The binder covers a surface of helices, loops and a short stretch of strand on a bacterial polymerase beta nucleotidyltransferase domain-containing protein. A tryptophan and several aliphatic side chains form a nonpolar patch there, bordered by acidic residues.

Target sequence: MRKHFTEAEKKHIRQVLHERLLQCEQVRFAYLFGSFTLEGSFEDIDVAVYVTQDTLQHTDALTLSFDLADTLEQVVGLPVDVVILNTAPLALQFEAARGEPLMARCWEELADFAEQVTLRWWDTEGLRYAAML

Starting minibinder, 69 residues: MEERELSKEEEEFFKEFDKKVENAYKNGKLESFDVRNYEAFRDHYKLGTADDPDDAARFLERLLKKINQ

Here is the predicted structure of the unmutated complex.
Amino acid sequence: MRKHFTEAEKKHIRQVLHERLLQCEQVRFAYLFGSFTLEGSFEDIDVAVYVTQDTLQHTDALTLSFDLADTLEQVVGLPVDVVILNTAPLALQFEAARGEPLMARCWEELADFAEQVTLRWWDTEGLRYAAML
Amino acid sequence: MEERELSKEEEEFFKEFDKKVENAYKNGKLESFDVRNYEAFRDHYKLGTADDPDDAARFLERLLKKINQ
């Protein structure tokens, strides 16, 4: 079900997500993206996280995404979908990097991610266009 | 989340840096993600949320390199 919230309510949701993600030691940085970041209604909240490699050695990305989604949903009271950026397809990484940073333990790390994903996206744009012809 | 009080020097620094970022974006030196990342960094710097004490300097130097190209 799509929901309509005031900007003040959305600001509160952002703050709650920010604070809870900072408590997740495995999370290096996170983005908010998707319809929540746009005007109008949204059905769920899309959050992208980049985690430590040690975390992925001990937990697969799918399990981690569900665990984090459940954690975030509990604190915001709304459906949350979580993407693990470490293993996500480039198109999804690029979509997330155009979103809103929610937190970062190292801002240079977040900046490097955004730049590298954007460069790889445009480096491969010619192939994607040619394949469509 | 604990906000920290900025010094007058820090406030002036960000006022001037904001102008540099805006001008650089208008002149095509920065991408839209650079601007969003800077704005988020600035807001979180005011909240005191960073793991690496030297990270702020490195992040801003990264932007300055793009701005001064």
């Amino acid at each position: 079900m799509r929901k309509h919230f005031t900007e003040a309510e959305k600001k509160h949701i952002r703050q709650v997500l920010h604070e809870r993600l900072l408590q997740c030691e495995q999370v290096r940085f996170a983005y908010l993206f998707g319809s929540f970041t746009l005007e109008g209604s949204f059905e769920d909240i899309d959050v992208a996280v980049y985690v430590t490699q040690d975390t992925l050695q001990h937990t697969d990305a799918l399990t981690l995404s569900f665990d984090l989604a459940d954690t975030l949903e509990q604190v915001v009271g709304l459906p949350v979908d979580v993407v693990i950026l470490n293993t996500a397809p480039l198109a999804l990484q690029f979509e997330a990097a155009r979103g809103e940073p929610l937190m970062a333990r190292c801002w240079e790390e977040l900046a490097d991610f955004a730049e590298q994903v954007t460069l790889r996206w445009w480096d491969t744009e010619g192939l994607r266009y040619a394949a469509m012809l | 989340m604990e906000e920290r009080e900025l010094s007058k020097e820090e406030e002036e620094f960000f006022k001037e840096f904001d102008k540099k970022v805006e001008n650089a974006y208008k002149n095509g030196k920065l991408e839209s993600f650079d601007v969003r990342n800077y704005e988020a960094f600035r807001d979180h710097y005011k909240l005191g949320t960073a793991d690496d004490p030297d990270d702020a300097a490195r992040f801003l130097e990264r932007l300055l390199k793009k701005i001064n190209q």

Ala40, Phe41, His44 and Phe59, from the binder's second and third helices, gather around target Trp107. Binder Arg58, Arg62 and Lys66 face the acidic border of target Glu108, Asp112 and Glu115. All structures and binding effects described here are computed, and none has been measured in a laboratory. Each mutant is made from the working design, the best one so far, and compared with it.

## Mutant 1: N37P

Asn37, in binder helix 2, rests against target Leu110. With proline in its place, predicted affinity rises, and N37P enters the working design. Pro37 touches target Ala111 as well as Leu110, so its compact ring probably suits this nonpolar spot better than a polar amide does.

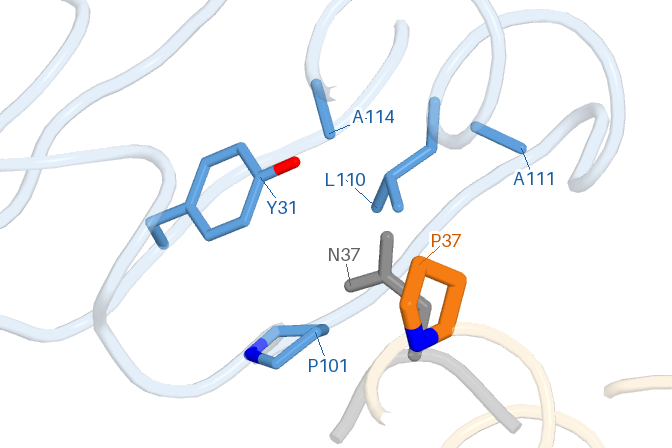
N37P near target Pro101, Leu110 and Ala111, with the old side chain gray, the new one orange and target residues blue. Here and below, any dashes link polar atoms that lie close in one sampled model; only those that persist from model to model count as bonds in the text.

## Mutant 2: S32G

Binder Ser32, in helix 2, makes no lasting contact with the target. Changing it to glycine makes predicted affinity fall sharply. No reliable bound arrangement emerges, and contacts offer no explanation; glycine's flexibility may destabilize the helix.

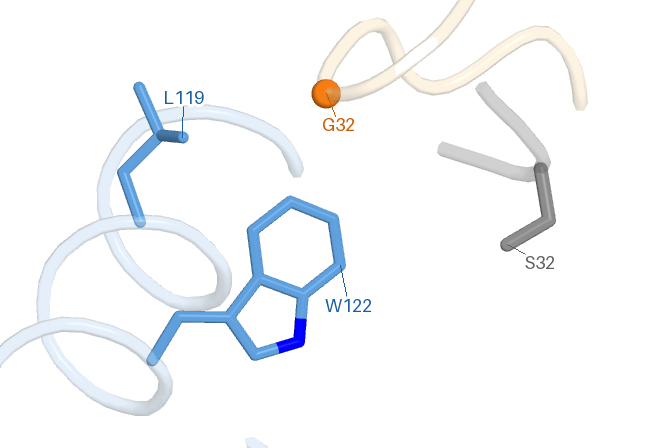
S32G laid onto the earlier design's pose, with target Leu119 and Trp122.

## Mutant 3: P37L

Leucine replaces the binder's new Pro37, which lies against target Leu110 and Ala111. Predicted affinity falls steeply, and the binder cannot be placed with confidence. Leucine is also nonpolar, which suggests that proline's shape or its restraint of the backbone matters here.

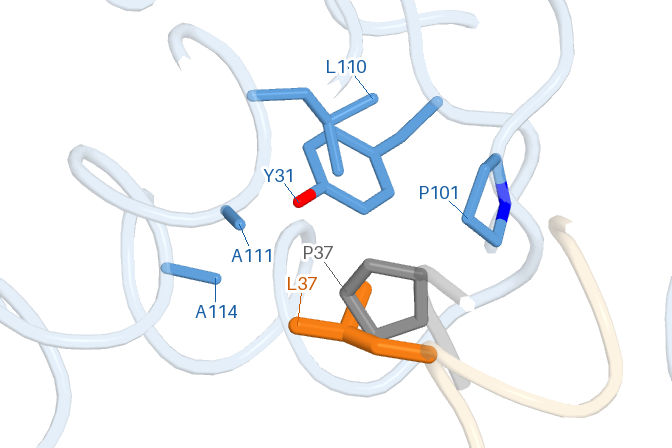
P37L beside target Pro101, Leu110 and Ala111.

## Mutant 4: H44E

His44, in binder helix 2, contacts target His18 and Trp107 and forms a hydrogen bond with the former. When it becomes glutamate, predicted affinity falls. Glu44 hydrogen-bonds to both residues, although binder Met1 loses its backbone hydrogen bond to target Glu19. The new bonding may not repay the cost of stripping water from a carboxylate.

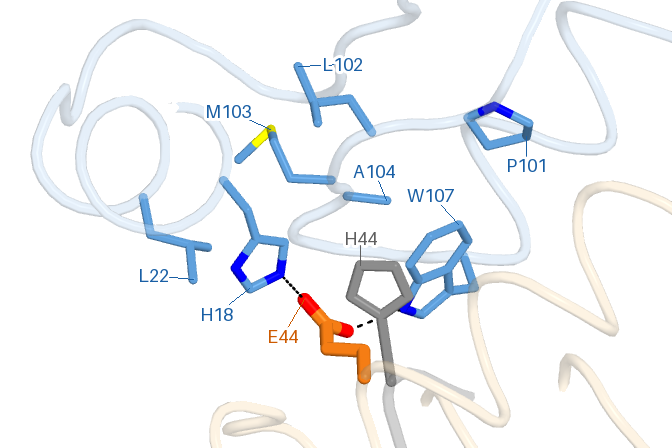
H44E with target His18, Leu102 and Trp107.

## Mutant 5: D34E

In the working design, Asp34 of helix 2 sits near the like charge of target Glu115. Lengthening it to glutamate brings a rise in predicted affinity, and D34E is carried forward. Glu34 has no persistent target contact, while binder Asp55 gains packing against target Trp107 and binder Arg62 against target Asp112. The longer side chain probably lets the negative charges move apart.

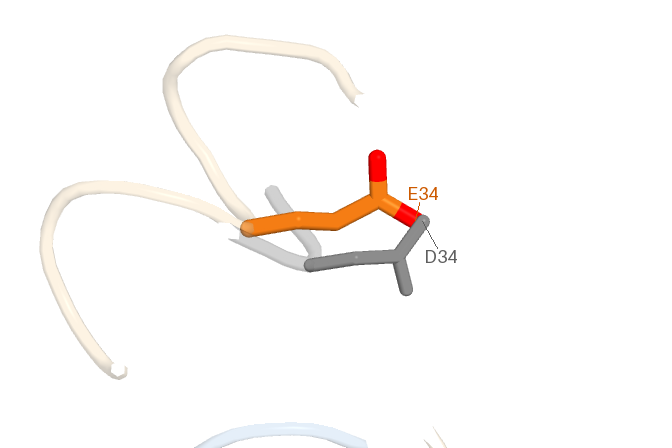
D34E, with no target residue near enough to draw.

## Mutant 6: F41E

The ring of Phe41, in binder helix 2, leans on target Trp107. Substituting glutamate produces a large fall in predicted affinity, with no dependable model of the complex. A likely cause is the exchange of a broad hydrophobic surface for a charge that prefers water.

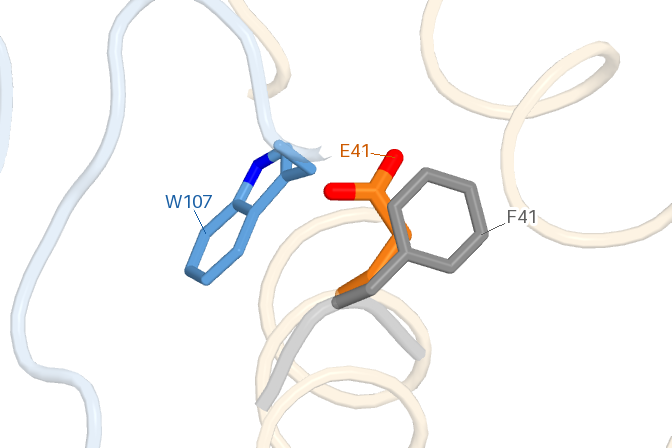
F41E next to target Trp107.

## Mutant 7: F17M

Methionine replaces Phe17, a residue of binder helix 1 with no stable target contact. Predicted affinity rises, so the working design now carries F17M/D34E/N37P. Met17 also stays clear of the target, though binder Arg36 gains contact with target Glu100. The contacts give no direct explanation; an adjustment in the binder's own packing is possible.

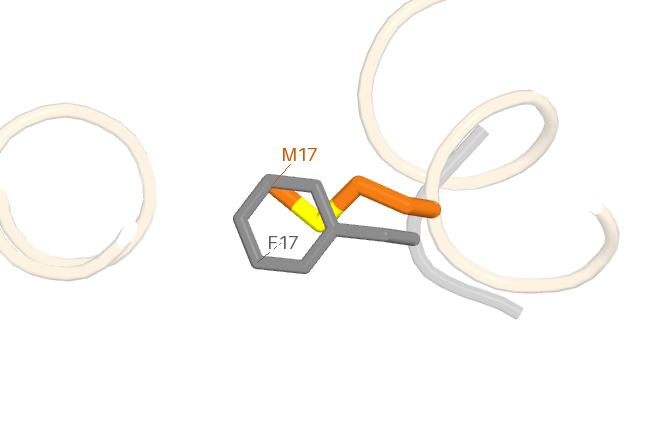
F17M, with no target residue within drawing distance.

## Mutant 8: H44R

Binder His44, now nestled against target His18, Leu102 and Trp107, is changed to arginine. Predicted affinity falls a long way. Arg44 hydrogen-bonds to His18 and still touches Trp107, but loses Leu102. Taken with H44E, this suggests that the site prefers a compact, largely neutral ring to a flexible side chain of either charge.

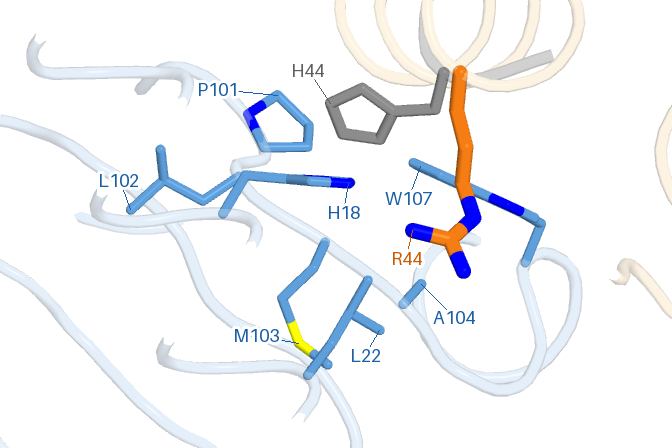
H44R among target His18, Leu102 and Trp107.

## Mutant 9: F41M

This mutation puts methionine where binder Phe41 meets target Trp107. The result is a steep fall in predicted affinity. Met41 still reaches the tryptophan, but nearby packing shifts: binder Phe33 loses target Ala114, and binder Pro37 loses target Pro101. A flexible hydrophobic chain apparently cannot stand in for the flat aromatic ring.

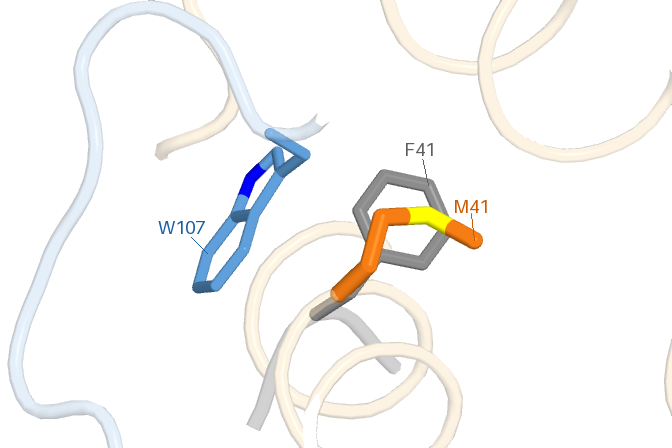
F41M beside target Trp107.

## Mutant 10: R36Q

Arg36, in binder helix 2, lies against target Glu100 and forms a salt bridge with it. With glutamine there, predicted affinity falls sharply. Gln36 trades those contacts for a hydrogen bond to the backbone of target Gly99, and binder Phe33 and Pro37 again lose target Ala114 and Pro101. The lost charge need not be the cause, since the new hydrogen bond may draw the helix into a poorer position.

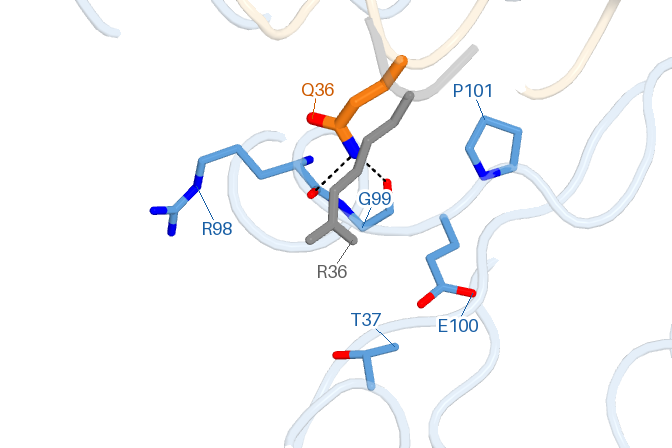
R36Q with target Arg98, Gly99, Glu100 and Pro101.

## Mutant 11: R62K

Lysine replaces Arg62 of binder helix 3, which touches target Ala111 and forms salt bridges with target Asp112 and Glu115. Predicted affinity falls heavily even though the charge is conserved. Lys62 keeps only the bridge to Asp112. Arginine's broad guanidinium group can probably span neighboring carboxylates in a way that lysine's amine cannot.

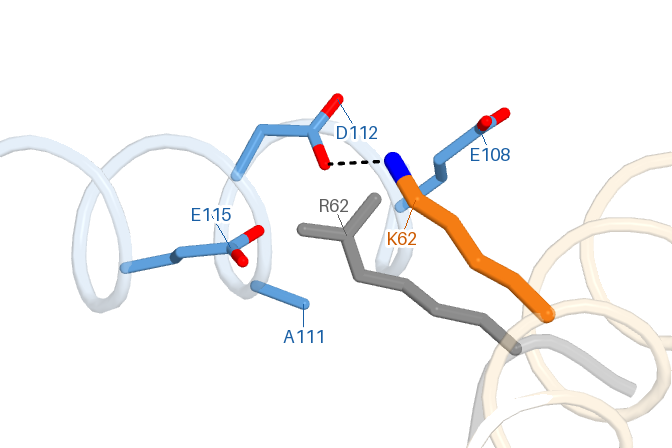
R62K facing target Ala111, Asp112 and Glu115.

## Mutant 12: P37L

Leucine is tried again at binder position 37, where proline now contacts target Pro101 and Leu110. Once more, predicted affinity falls greatly. This time the complex can be modelled, and Leu37 touches target Ala111 in place of proline's partners. The larger side chain seems unable to settle where the ring does.

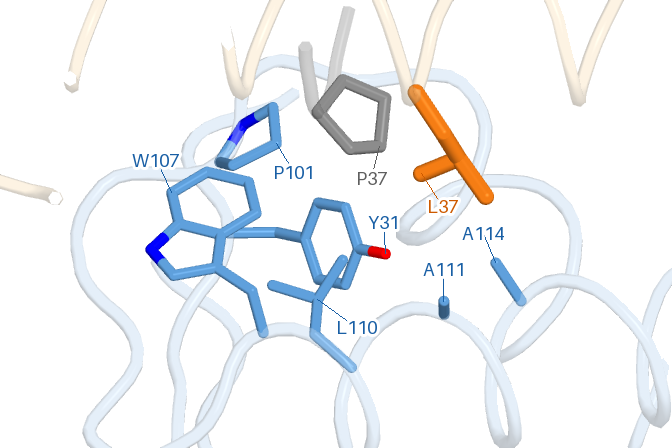
P37L amid target Pro101, Leu110 and Ala111.

## Mutant 13: K66L

Lys66, in binder helix 3, forms a salt bridge with target Glu115. Replacing it with leucine leaves predicted affinity essentially unchanged, and the working design keeps lysine. Leu66 has no regular partner on the target. The bridge appears to add little, perhaps because binder Arg62 already pairs with the same glutamate.

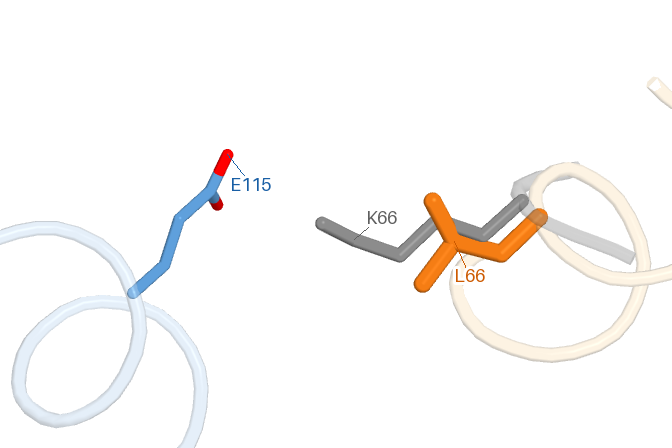
K66L near target Glu115.

## Mutant 14: R58E

This mutation reverses the charge of Arg58 in binder helix 3, which rests on target Glu108 in a salt bridge. Predicted affinity falls steeply. Glu58 now lies near a like charge, and packing shifts around binder Pro37 and Thr49. Repulsion from the target's acidic border is the likely reason.

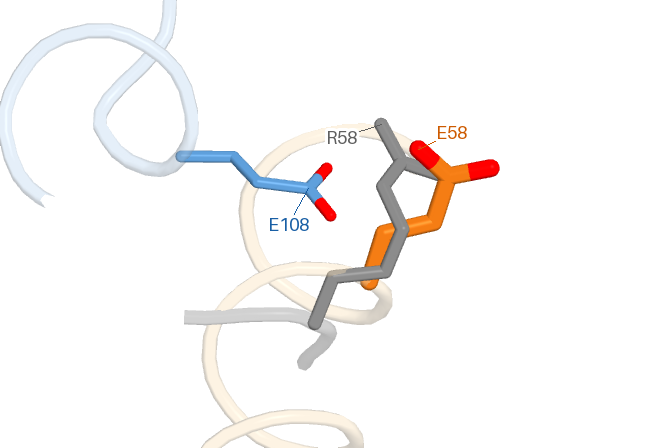
R58E opposite target Glu108.

## Mutant 15: R36L

Binder Arg36, still paired with target Glu100, becomes leucine. Predicted affinity rises, and R36L joins the working design. Leu36 only grazes target Arg98, Gly99 and Pro101, so new contacts hardly account for the gain. The salt bridge is evidently dispensable in the model; unlike glutamine, leucine may support the helix without bringing a polar group that needs a partner.

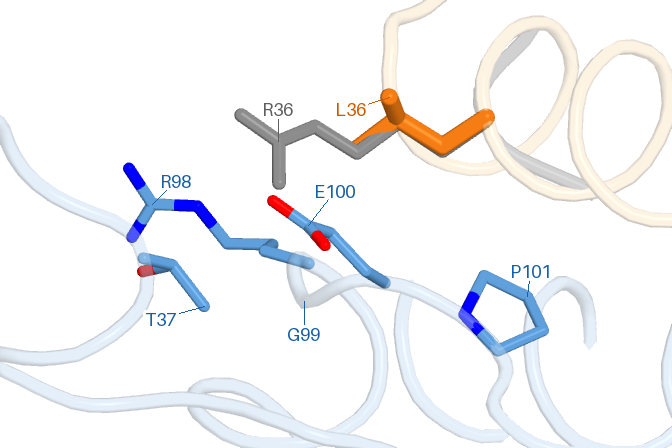
R36L alongside target Arg98, Gly99, Glu100 and Pro101.

## Mutant 16: R62N

Binder Arg62 now forms salt bridges with target Glu108, Asp112 and Glu115 while touching target Ala111. On its change to asparagine, predicted affinity falls sharply. Asn62 offers only a hydrogen bond to Glu108. Together with R62K, this implies that the site rewards arginine's combination of reach, charge and hydrogen-bonding geometry.

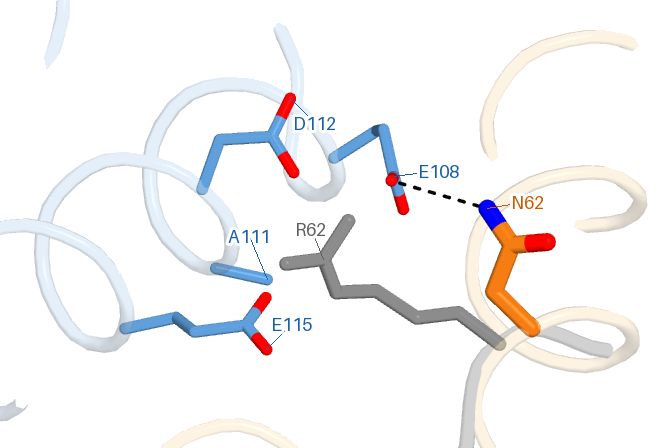
R62N with target Glu108, Ala111, Asp112 and Glu115.

## Mutant 17: F41L

Leucine takes the place of binder Phe41 against target Trp107. A large fall in predicted affinity follows. Leu41 keeps that contact, but binder His44 loses target Leu102, and binder Thr49 loses target Leu22. The smaller, branched side chain may change how the whole binder sits.

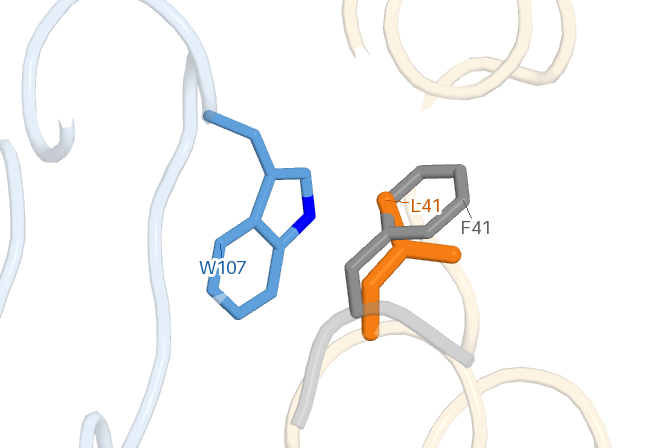
F41L next to target Trp107.

## Mutant 18: F41M

Methionine again replaces binder Phe41 beside target Trp107, now in a design containing R36L. Predicted affinity falls far here too. Met41 touches the tryptophan, but binder Ala50 no longer does, and binder Asp55 loses its hydrogen bond to the backbone of target Glu108. The repeated result strengthens the inference that the aromatic shape matters.

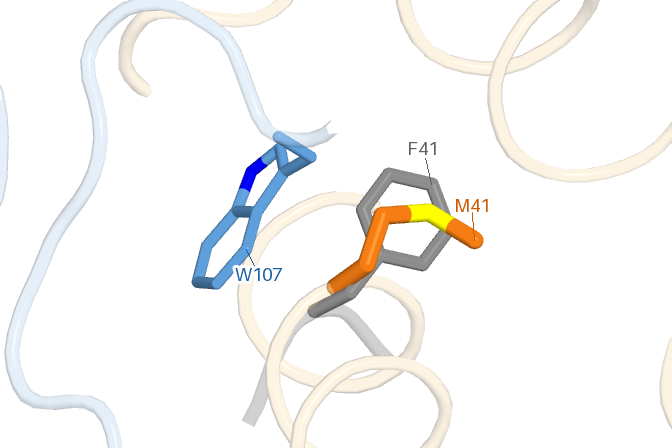
F41M with target Trp107.

## Mutant 19: D55W

Asp55, in binder helix 3, touches target Cys106 and Trp107 and hydrogen-bonds to the backbone of target Trp107 and Glu108. With tryptophan substituted, predicted affinity falls steeply. Trp55 retains only the contact with Cys106. Aspartate probably caps the exposed backbone amides at the start of the target helix, which a bulky indole cannot do.

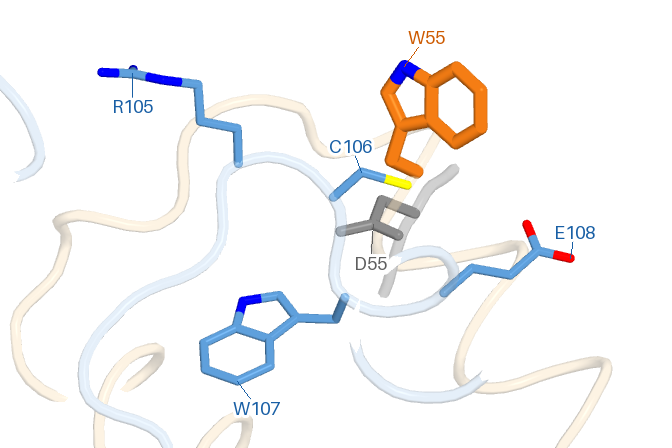
D55W near target Cys106, Trp107 and Glu108.

## The resulting design

The best design overall is F17M/D34E/R36L/N37P, reached with mutant 15. Its predicted affinity is far above that of the starting binder, and its interface is modelled with confidence.

Final sequence: MEERELSKEEEEFFKEMDKKVENAYKNGKLESFEVLPYEAFRDHYKLGTADDPDDAARFLERLLKKINQ

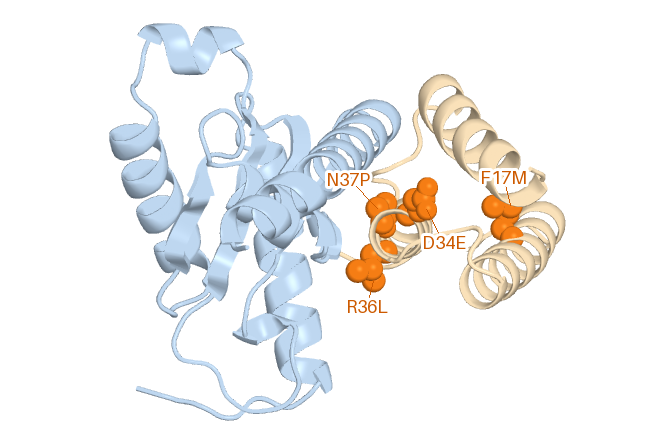
The whole final complex, with the target pale blue, the binder pale orange and the side chains of F17M/D34E/R36L/N37P as orange spheres.

## What the target wants from a binder

The predictions favor closely fitting rings on the nonpolar patch: binder Phe41 against target Trp107, binder His44 among target His18, Leu102 and Trp107, and binder Pro37 against target Pro101 and Leu110. Binder Phe33, Ala40 and Phe59 add further packing, though no mutation tests them. Among polar contacts, the predictions favor binder Asp55 at the start of the target helix and binder Arg62 across target Glu108, Asp112 and Glu115.

Where the binder makes little or no contact, they prefer Met17, Glu34 and Leu36, while position 66 accepts lysine or leucine. They disfavor glycine at binder position 32, glutamine at 36, leucine at 37, nonaromatic replacements at 41, charged chains at 44, tryptophan at 55, a negative charge at 58, and lysine or asparagine at 62. At the center of this interface, predicted affinity appears to depend on side-chain shape as well as on charge and hydrophobicity.